The target was a DUF4833 domain-containing protein from Flavobacterium.

Target sequence: MKKHLYLILFLLTAAGLCAQEGYPEPKLEANRLFYIQHSNSHNTFVYDANFIKPKQLHATEPIKIYRITYTKGGIREELSSIQRKMAYGIDILKKSSSMVEFKLVSYAAKSLTLKFKADGTPYVTVIVNGKELILRKMFLSCNKIGTSVKTIDFYGKNIATGKEVCERLVVKE

Starting nanobody sequence: QLQLVESGGGLVQAGGSMRLSCAASRNIIGDLVGWHRQAPGKQRELVAKIKGTSTTYADSVKGRFTISRDNTKNTVYLQMNSLKVEDTAVYYCAALDGKRDSDYWGQGTQVTVSS

Modelled complex:
Amino acid sequence: MKKHLYLILFLLTAAGLCAQEGYPEPKLEANRLFYIQHSNSHNTFVYDANFIKPKQLHATEPIKIYRITYTKGGIREELSSIQRKMAYGIDILKKSSSMVEFKLVSYAAKSLTLKFKADGTPYVTVIVNGKELILRKMFLSCNKIGTSVKTIDFYGKNIATGKEVCERLVVKE
Amino acid sequence: QLQLVESGGGLVQAGGSMRLSCAASRNIIGDLVGWHRQAPGKQRELVAKIKGTSTTYADSVKGRFTISRDNTKNTVYLQMNSLKVEDTAVYYCAALDGKRDSDYWGQGTQVTVSS
């Protein structure tokens, strides 16, 4: 019987689009927008919608950013000013009661948009390779010493199809 | 561990130029390195950053300041041209390691621009 081989083939097709192995996944939470991981580190940088009350974001810090340090048992750590200003912070481009458009301080080539579903659930969209994704994860493939980023993998749901996808960009550096 | 030592600060007339140096105690090829400054009564602000050959500048210094590096000397430079009185501050070298786990500050160097 070929049941064992069929299961292996199914797993290969589901996992074959982008590299994602060996990295812990943060728990799903209602305010969680997306997270960033790097191939040369197991730290996870998390971006959460920062509500001050239901459906209302903090006026000047609409997105809360922090680190989960898995080598320390998964504790949450605040970003240092260096991490915020030089690497993982955001620049807000536009905002209204219904959306926040922003860029990452370390990757100005793409804008991202925080939106709300009808029930108030927050999500972030980004356009990658002509596709609009509800973003869950960015994975940066770096050399071992961190001098260059080779690719960025955008994991999310394609809005048009409803399917989970991974879209890869090659980064010139 | 990484130690950062700034040098090159001092007094300069408005319109003048100055070069700051940040000497690192190890190679910094994988590190994200930047210059910050803090004027009296102000918050510390990022001025410029460099990773590999990629550079980014605060809007207030674009076209006047240039960040560069010499990997053979483990040194990052800030060339400051067309200095203005509002550039007066303590300038700090800062680094974030290649894993982005640890950050490091220098002790700072005073830059004073007189009118």
């Amino acid at each position: 019987m070929k049941k064992h081989l069929y299961l292996i083939l199914f797993l290969l097709t589901a996992a074959g689009l982008c590299a994602q192995e060996g990295y812990p996944e943060p728990k799903l939470e209602a305010n969680r927008l997306f997270y960033i991981q790097h191939s040369n580190s197991h730290n996870t940088f998390v971006y959460d919608a920062n509500f001050i009350k239901p459906k209302q974001l903090h006026a000047t810090e609409p997105i809360k950013i922090y680190r989960i340090t898995y080598t320390k048992g998964g504790i949450r750590e605040e970003l240092s000013s260096i991490q915020r200003k030089m690497a993982y912070g955001i620049d807000i481009l536009k905002k209204s009661s219904s959306m926040v458009e922003f860029k990452l301080v370390s990757y100005a080539a793409k804008s991202l948009t925080l939106k709300f579903k009808a029930d108030g659930t927050p999500y972030v969209t980004v356009i990658v390779n002509g596709k609009e994704l509800i973003l869950r994860k960015m994975f940066l493939s770096c050399n071992k010493i961190g001098t260059s980023v080779k690719t960025i993998d955008f994991y999310g749901k394609n809005i048009a199809t409803g399917k989970e996808v991974c879209e890869r960009l090659v980064v010139k550096e | 561990q990484l130690q950062l030592v700034e040098s090159g600060g001092g007094l300069v007339q408005a319109g003048g130029s100055m070069r700051l140096s940040c000497a690192a105690s190890r190679n910094i090829i994988g590190d994200l390195v930047g210059w910050h400054r803090q004027a009296p009564g102000k918050q510390r602000e990022l001025v410029a950053k460099i990773k590999g050959t990629s550079t980014t500048y605060a809007d207030s210094v674009k076209g006047r300041f240039t960040i560069s590096r010499d990997n053979t000397k483990n040194t990052v430079y800030l060339q400051m041209n067309s200095l203005k009185v509002e550039d007066t501050a303590v300038y700090y070298c800062a680094a974030l390691d290649g894993k982005r786990d640890s950050d490091y500050w220098g002790q700072g160097t005073q830059v004073t621009v007189s009118s």

All structures and binding outcomes described here came from computation, not from experiment.

The first mutant carried two replacements in the binder's CDR3, Ala94→Phe and Arg100→Gln, and it underperformed the starting sequence in silico by a wide margin. Ala94 had rested against target Ile82, while Arg100 had lain against target Tyr88 and hydrogen-bonded through its backbone to target Gln83. The mutant could not be placed reliably on the target. A phenyl ring may have been too large for the space beside Ile82, but the loss of the arginine could also have mattered.

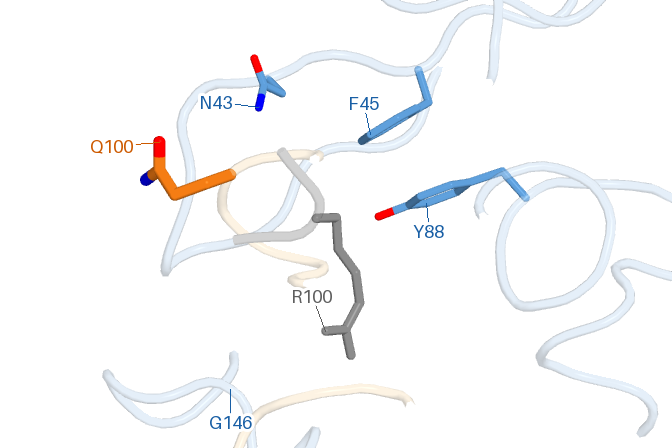
Arg100→Gln is overlaid on the earlier pose near target Asn43, Phe45 and Tyr88, with the old side chain gray, the new one orange and target residues blue. The close-ups each come from a single predicted structure, whose polar contacts are dashed; the text goes by what most predictions agree on, which may be fewer bonds.

Leu96→Gly, made alone in CDR3, also underperformed severely. The leucine had packed against Gln83 in a target helix, and without it no dependable binding arrangement emerged. Glycine removes a nonpolar side chain and loosens the backbone, so the replacement plausibly cost both packing and loop shape.

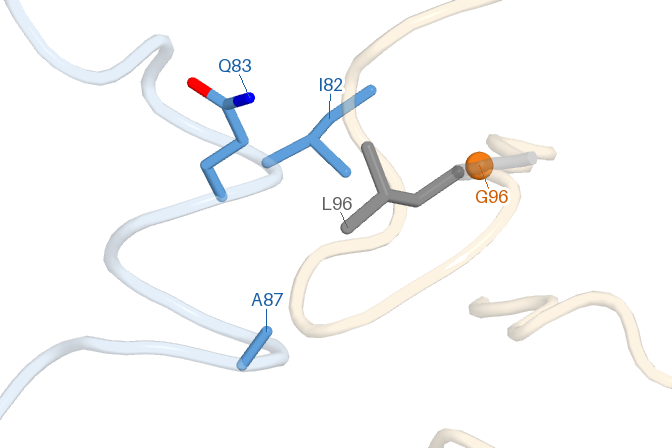
Leu96→Gly is superimposed on the earlier pose beside target Ile82, Gln83 and Ala87.

In CDR1, Gly30→Asn underperformed the parent sequence in silico. Gly30 had only grazed the target loop of Ile145, Gly146 and Thr147, and the asparagine kept just a faint contact with Thr147. Its amide found no steady hydrogen-bond partner on the target, although contacts this light explained little of the decline.

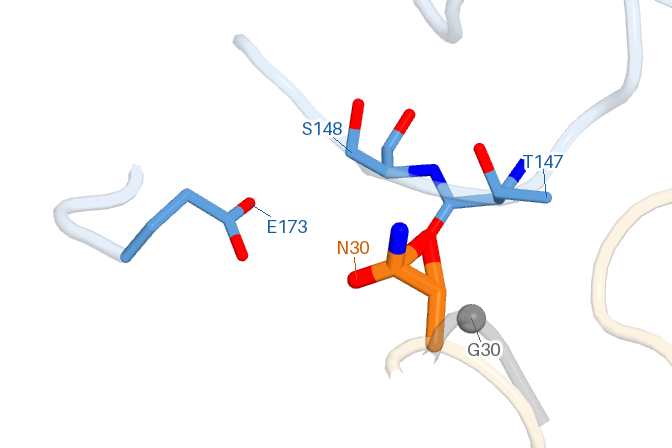
Gly30→Asn appears near target Thr147, Ser148 and Glu173, with the old binder laid onto the new pose.

Pairing Gly30→Leu in CDR1 with Lys99→Leu in CDR3 gave a mutant that greatly underperformed. In the parent sequence, Gly30 had skimmed the target loop around Gly146, and the backbone of Lys99 had hydrogen-bonded to target Ser41. No credible complex was predicted for the mutant. Leucine can make the same backbone bond in principle, so that contact alone did not account for the result.

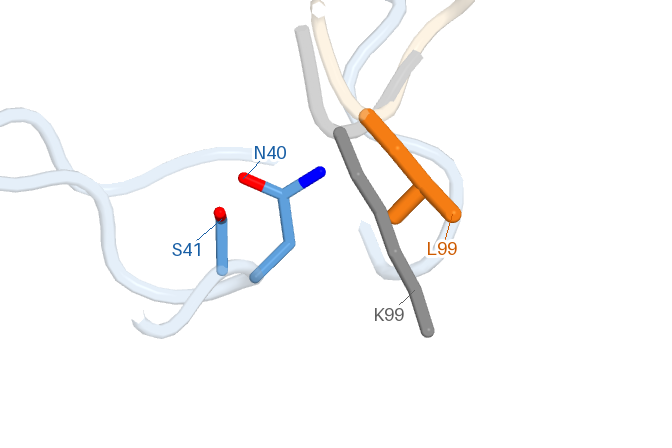
Lys99→Leu is shown beside target Asn40 and Ser41.

With Leu32→Ile in CDR1 and Gly98→Phe in CDR3, the next mutant outperformed the parent sequence in silico. Ile32 packed against target Met86, as the leucine had. Gly98 had offered a backbone hydrogen bond to target Asn40, whereas the phenylalanine lay against target His38, Asn40 and Cys142. Nearby, binder Asp101 gained packing with target Phe45, a hydrogen bond to target Tyr88 and a backbone bond to target Gln83. Binder Lys99 and Arg100 lost their backbone bonds, and Leu96 lost its packing. The added ring seemed the likelier cause, but neither replacement was tested alone. Both were carried forward.

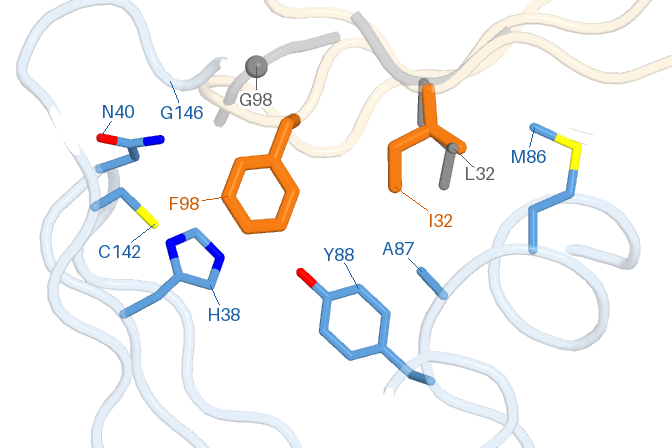
Gly98→Phe and Leu32→Ile are shown among target His38, Asn40, Met86, Ala87 and Cys142.

Asp31→Phe, in CDR1, outperformed the new parent sequence and was kept. Neither side chain made a lasting contact with the target, so the benefit was probably indirect. Elsewhere in the binder, Lys51 settled against target Thr147, Leu96 returned to target Gln83 and Phe98 reached target Tyr88, while Asp101 left target Phe45. Exchanging a charge for an aromatic ring may have changed how CDR1 supported the neighbouring loops.

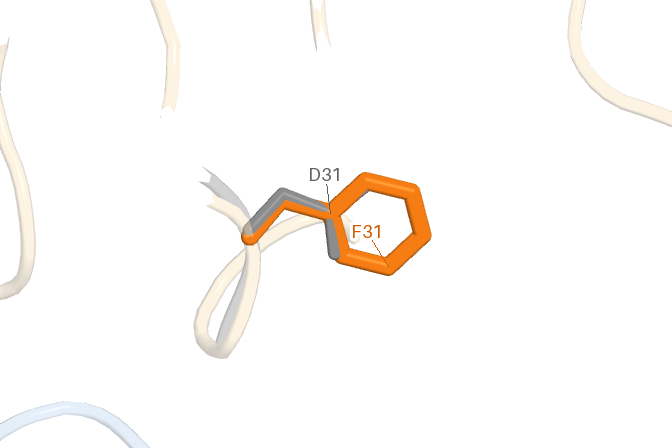
Asp31→Phe is shown with no target residue close enough to be drawn.

The CDR3 replacements Ala94→Leu and Asp101→Asn together underperformed by a large margin. Leu94 kept the alanine's contact with target Ile82 and added Met86. Asn101 exchanged the aspartate's hydrogen bond to target Asn43 for bonds to target Arg67 and Gln83. Despite these and other gains, binder Ile32 came off target Met86, binder His36 left target Lys85, and binder Lys49 lost its bond to the backbone of target Val105. Extra bulk at position 94 may have shifted the binder along the helix, creating new contacts at the expense of more useful ones.

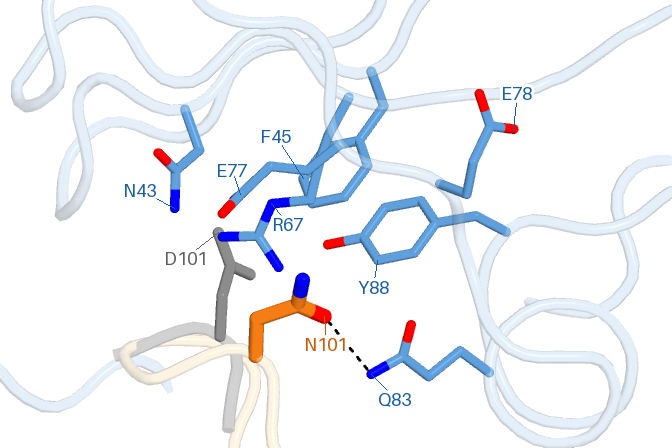
Asp101→Asn is shown with target Asn43, Phe45, Arg67, Gln83 and Tyr88.

Another CDR3 pair, Leu96→Met and Asp103→Thr, heavily underperformed in silico. Methionine retained the leucine's contact with target Gln83 and spread onto Ile82 and Ala87. Threonine still touched target Ile82 but lacked the aspartate's hydrogen bond to target Ser80, just before the helix. Its shorter reach may have been costly, though the flexible methionine could also have fitted less well despite touching more of the target.

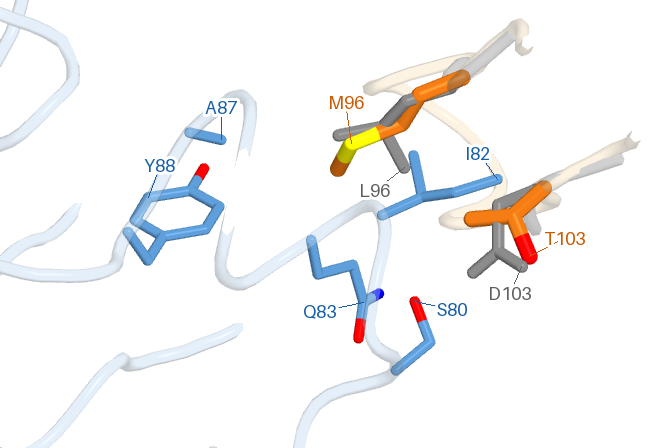
Leu96→Met and Asp103→Thr appear beside target Ser80, Ile82, Gln83 and Ala87.

When Gly34→Asp in CDR1 accompanied Asp103→Phe in CDR3, the mutant underperformed drastically. Gly34 had lightly touched target Met86, and Asp103 had engaged target Ser80 and Ile82. The mutant's position on the target was too uncertain to read contacts from. Chemically, both changes were suspect, since one put a charge beside a nonpolar methionine and the other removed a hydrogen-bonding side chain.

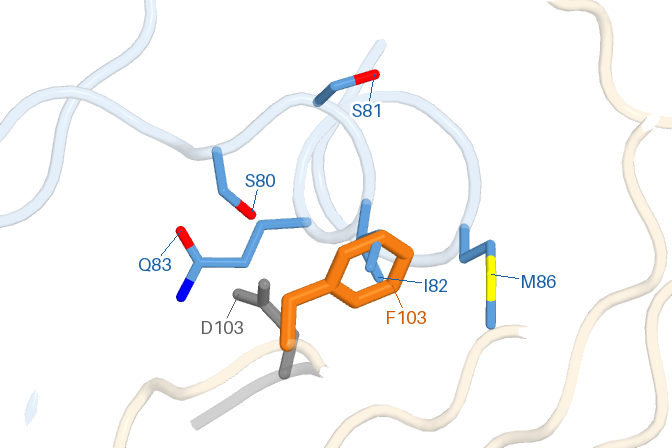
Asp103→Phe is overlaid on the earlier pose near target Ser80, Ile82 and Gln83.

On its own, Gly34→Leu in CDR1 strongly underperformed the parent sequence. The glycine's glancing contact with target Met86 gave way to a complex with no well-defined arrangement. Leucine would ordinarily suit a methionine neighbour, which suggested that the difficulty was size or backbone geometry. A glycine with little contact of its own can matter because of the room it leaves.

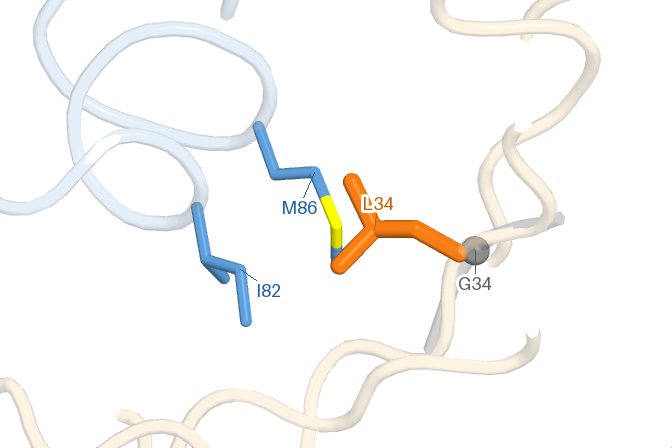
Gly34→Leu is superimposed on the earlier pose next to target Ile82 and Met86.

Lys99→Arg in CDR3 roughly matched the parent sequence in silico and was not retained. The lysine had brushed target Asn40 and Ser41, whereas the arginine packed against Asn40, and binder Asp101 regained contact with target Phe45. The positive charge was preserved, and the extra packing apparently added little.

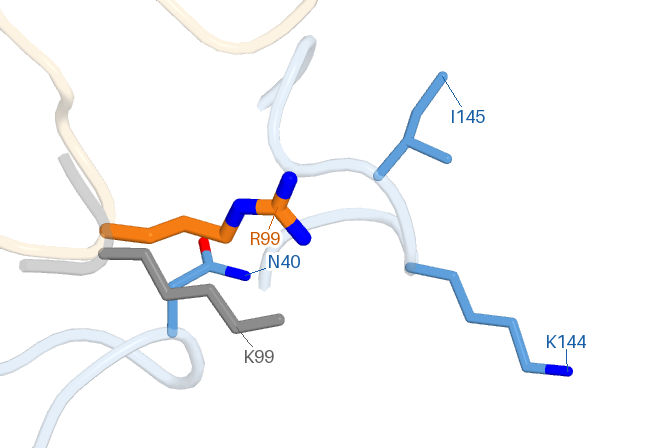
Lys99→Arg is shown near target Asn40, Lys144 and Ile145.

A mutant combining Ile29→Ser in CDR1 with Asp103→Tyr in CDR3 underperformed sharply. Ile29 had been in marginal contact with target Ile145 and Thr147, while Asp103 had bonded to target Ser80 and leaned on Ile82. No trustworthy placement was found afterwards. Tyrosine was probably too long to reproduce the aspartate's bond, although losing the isoleucine might also have unsettled CDR1.

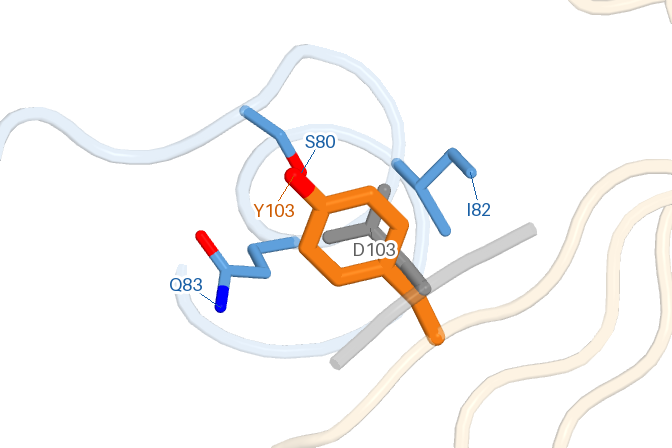
Asp103→Tyr appears with target Ser80, Ile82 and Gln83.

Gly30→Ala and Gly34→Glu, both in CDR1, underperformed by a wide margin in silico. The glycines had made only slight contacts, Gly30 with the target loop around Gly146 and Gly34 with target Met86, and the mutant yielded no convincing complex. This agreed with a need for space at position 34, without excluding a cost from the alanine.

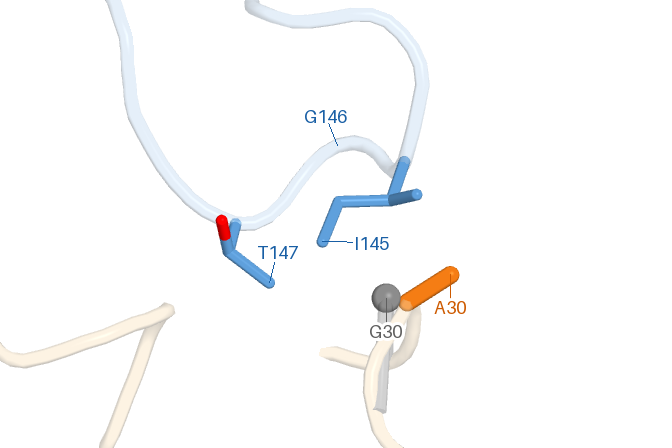
Gly30→Ala is overlaid on the earlier pose beside target Ile145, Gly146 and Thr147.

The CDR3 replacements Phe98→Leu and Asp101→Gln outperformed the parent sequence in silico. Phe98 had lain against target His38 and Tyr88, whereas the leucine met target Thr147. In place of the aspartate's bond to target Asn43, Gln101 packed against target Phe45, Arg67 and Tyr88 and hydrogen-bonded to target Gln83 and Tyr88. The backbone of binder Lys99 picked up a bond to Asn43. Longer and uncharged, glutamine seemed well suited to this partly aromatic, partly polar patch, though its contribution could not be separated from the leucine's. Both replacements joined the parent sequence.

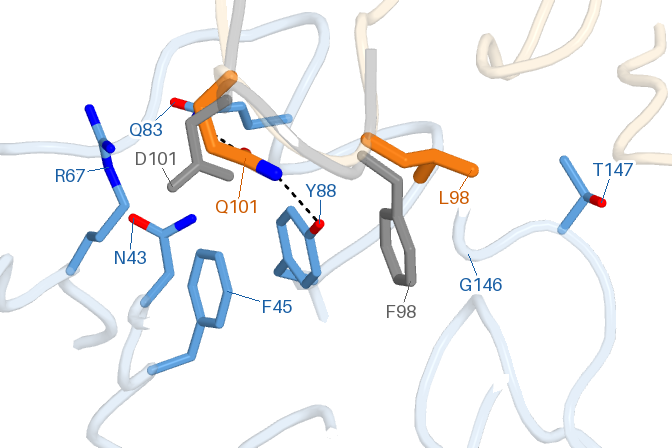
Asp101→Gln and Phe98→Leu are shown among target Asn43, Phe45, Arg67, Gln83, Tyr88 and Thr147.

Introducing Gly34→Arg in CDR1 with Lys49→Ile in CDR2 made the binder underperform severely. Gly34 had sat at the edge of target Met86, while Lys49 had packed against that methionine and hydrogen-bonded to the target backbone at Met86 and Val105. The mutant had no reliable predicted binding mode. An isoleucine side chain cannot donate those bonds, and arginine probably crowded position 34, so either change might have sufficed.

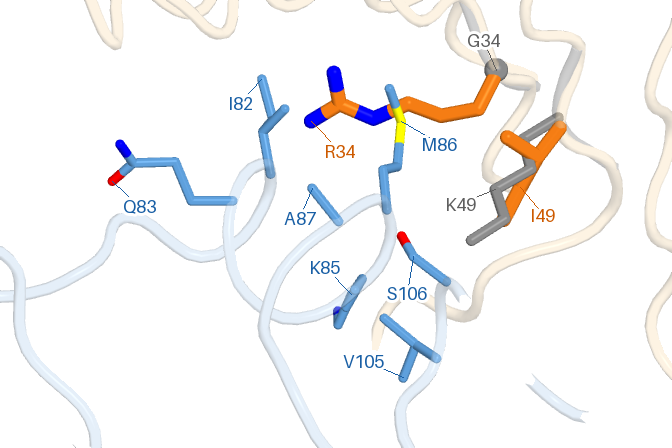
Lys49→Ile and Gly34→Arg are superimposed on the earlier pose near target Ile82, Met86, Val105 and Ser106.

Lys51→Arg in CDR2 and Leu96→Val in CDR3 greatly underperformed as a pair. Arg51 traded the lysine's packing against target Thr147 for a hydrogen bond to the backbone of target Gly146, and Val96 touched target Ile82 as well as Gln83. Binder Lys99 lost its bond to target Asn43. Target Gln83 now bonded to binder Asp103 and to the backbone of binder Gln101 instead of its side chain. The shorter valine may have repositioned CDR3, but the arginine remained a possible cause.

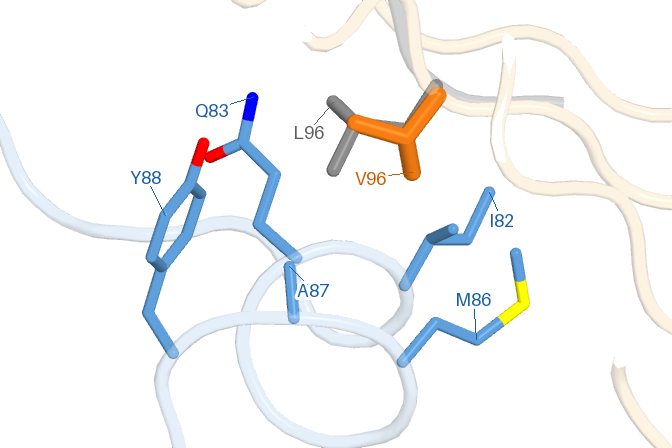
Leu96→Val is shown against target Ile82, Gln83, Met86, Ala87 and Tyr88.

Gly30→Arg in CDR1, together with Asp103→Asn in CDR3, performed on a par with the parent sequence, which stayed unchanged. Arg30 packed against target Ile145, which the glycine had only grazed, and binder Leu46 lost contact with target Met86. Asn103 preserved both the hydrogen bond to target Ser80 and the packing against Ile82. This suggested that shape and hydrogen bonding mattered more than charge at position 103, and that position 30 did not strictly require glycine.

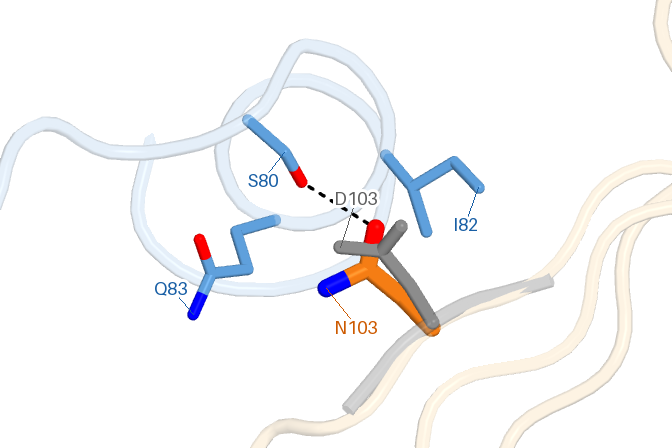
Asp103→Asn appears beside target Ser80, Ile82 and Gln83.

Ile32→Leu in CDR1 and Tyr104→Arg in CDR3 made no appreciable difference in silico, and neither was kept. Both isomers at position 32 lay against target Met86 and Ala87, and both residues at 104 scarcely reached target Ile82. Binder Ala94 gained a contact with Met86. The tolerance at position 32 hinted that the earlier gain had owed more to Gly98→Phe than to Leu32→Ile.

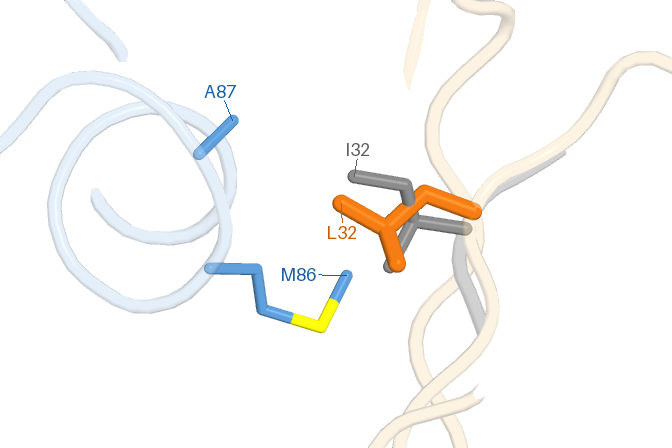
Ile32→Leu is shown with target Met86 and Ala87.

The best design overall carried Asp31→Phe, Leu32→Ile, Gly98→Leu (by way of phenylalanine) and Asp101→Gln. It far outperformed the starting nanobody in silico, and its interface was predicted with confidence.

Final sequence: QLQLVESGGGLVQAGGSMRLSCAASRNIIGFIVGWHRQAPGKQRELVAKIKGTSTTYADSVKGRFTISRDNTKNTVYLQMNSLKVEDTAVYYCAALDLKRQSDYWGQGTQVTVSS

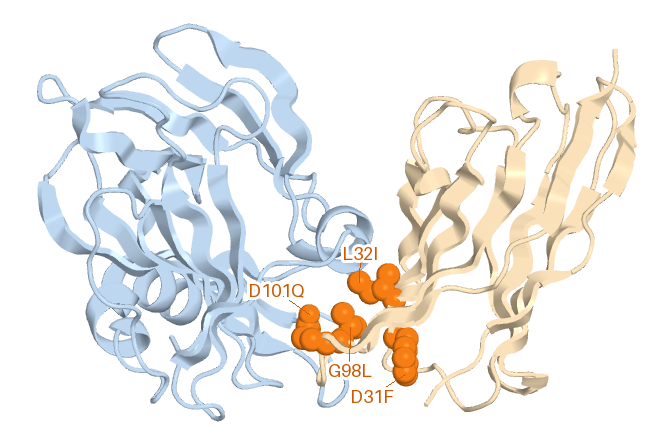
The whole final complex is shown with the target pale blue, the binder pale orange and the side chains that differ from the start as orange spheres.

The predictions favored a binder that enclosed the target's helical Ile82 and Met86 with closely fitting, largely nonpolar surfaces. Binder Ala94 and framework Trp105 met Ile82, while Ile32 (or leucine) and framework His36 and Leu46 met Met86. Leucine was the preferred residue at binder position 96, against target Gln83. Hydrogen bonds surrounded this core, running from binder Lys49 to the target backbone at Met86 and Val105, from the backbone of binder Arg44 to target Lys85, and from aspartate or asparagine at 103 to target Ser80. The predictions also favored a hydrophobic residue at binder position 98, best as leucine paired with Gln101 reaching target Phe45, Arg67 and Tyr88, and a phenylalanine at 31 outside the contact surface.

The clearest changes to avoid were adding bulk at binder Gly34 and removing the side chain of Leu96, with a smaller penalty for asparagine at 30. Larger residues at 94, methionine or valine at 96, threonine or aromatics at 103, and the replacements tried at Lys49 and Lys51 were also disfavored, although that evidence came only from double mutants.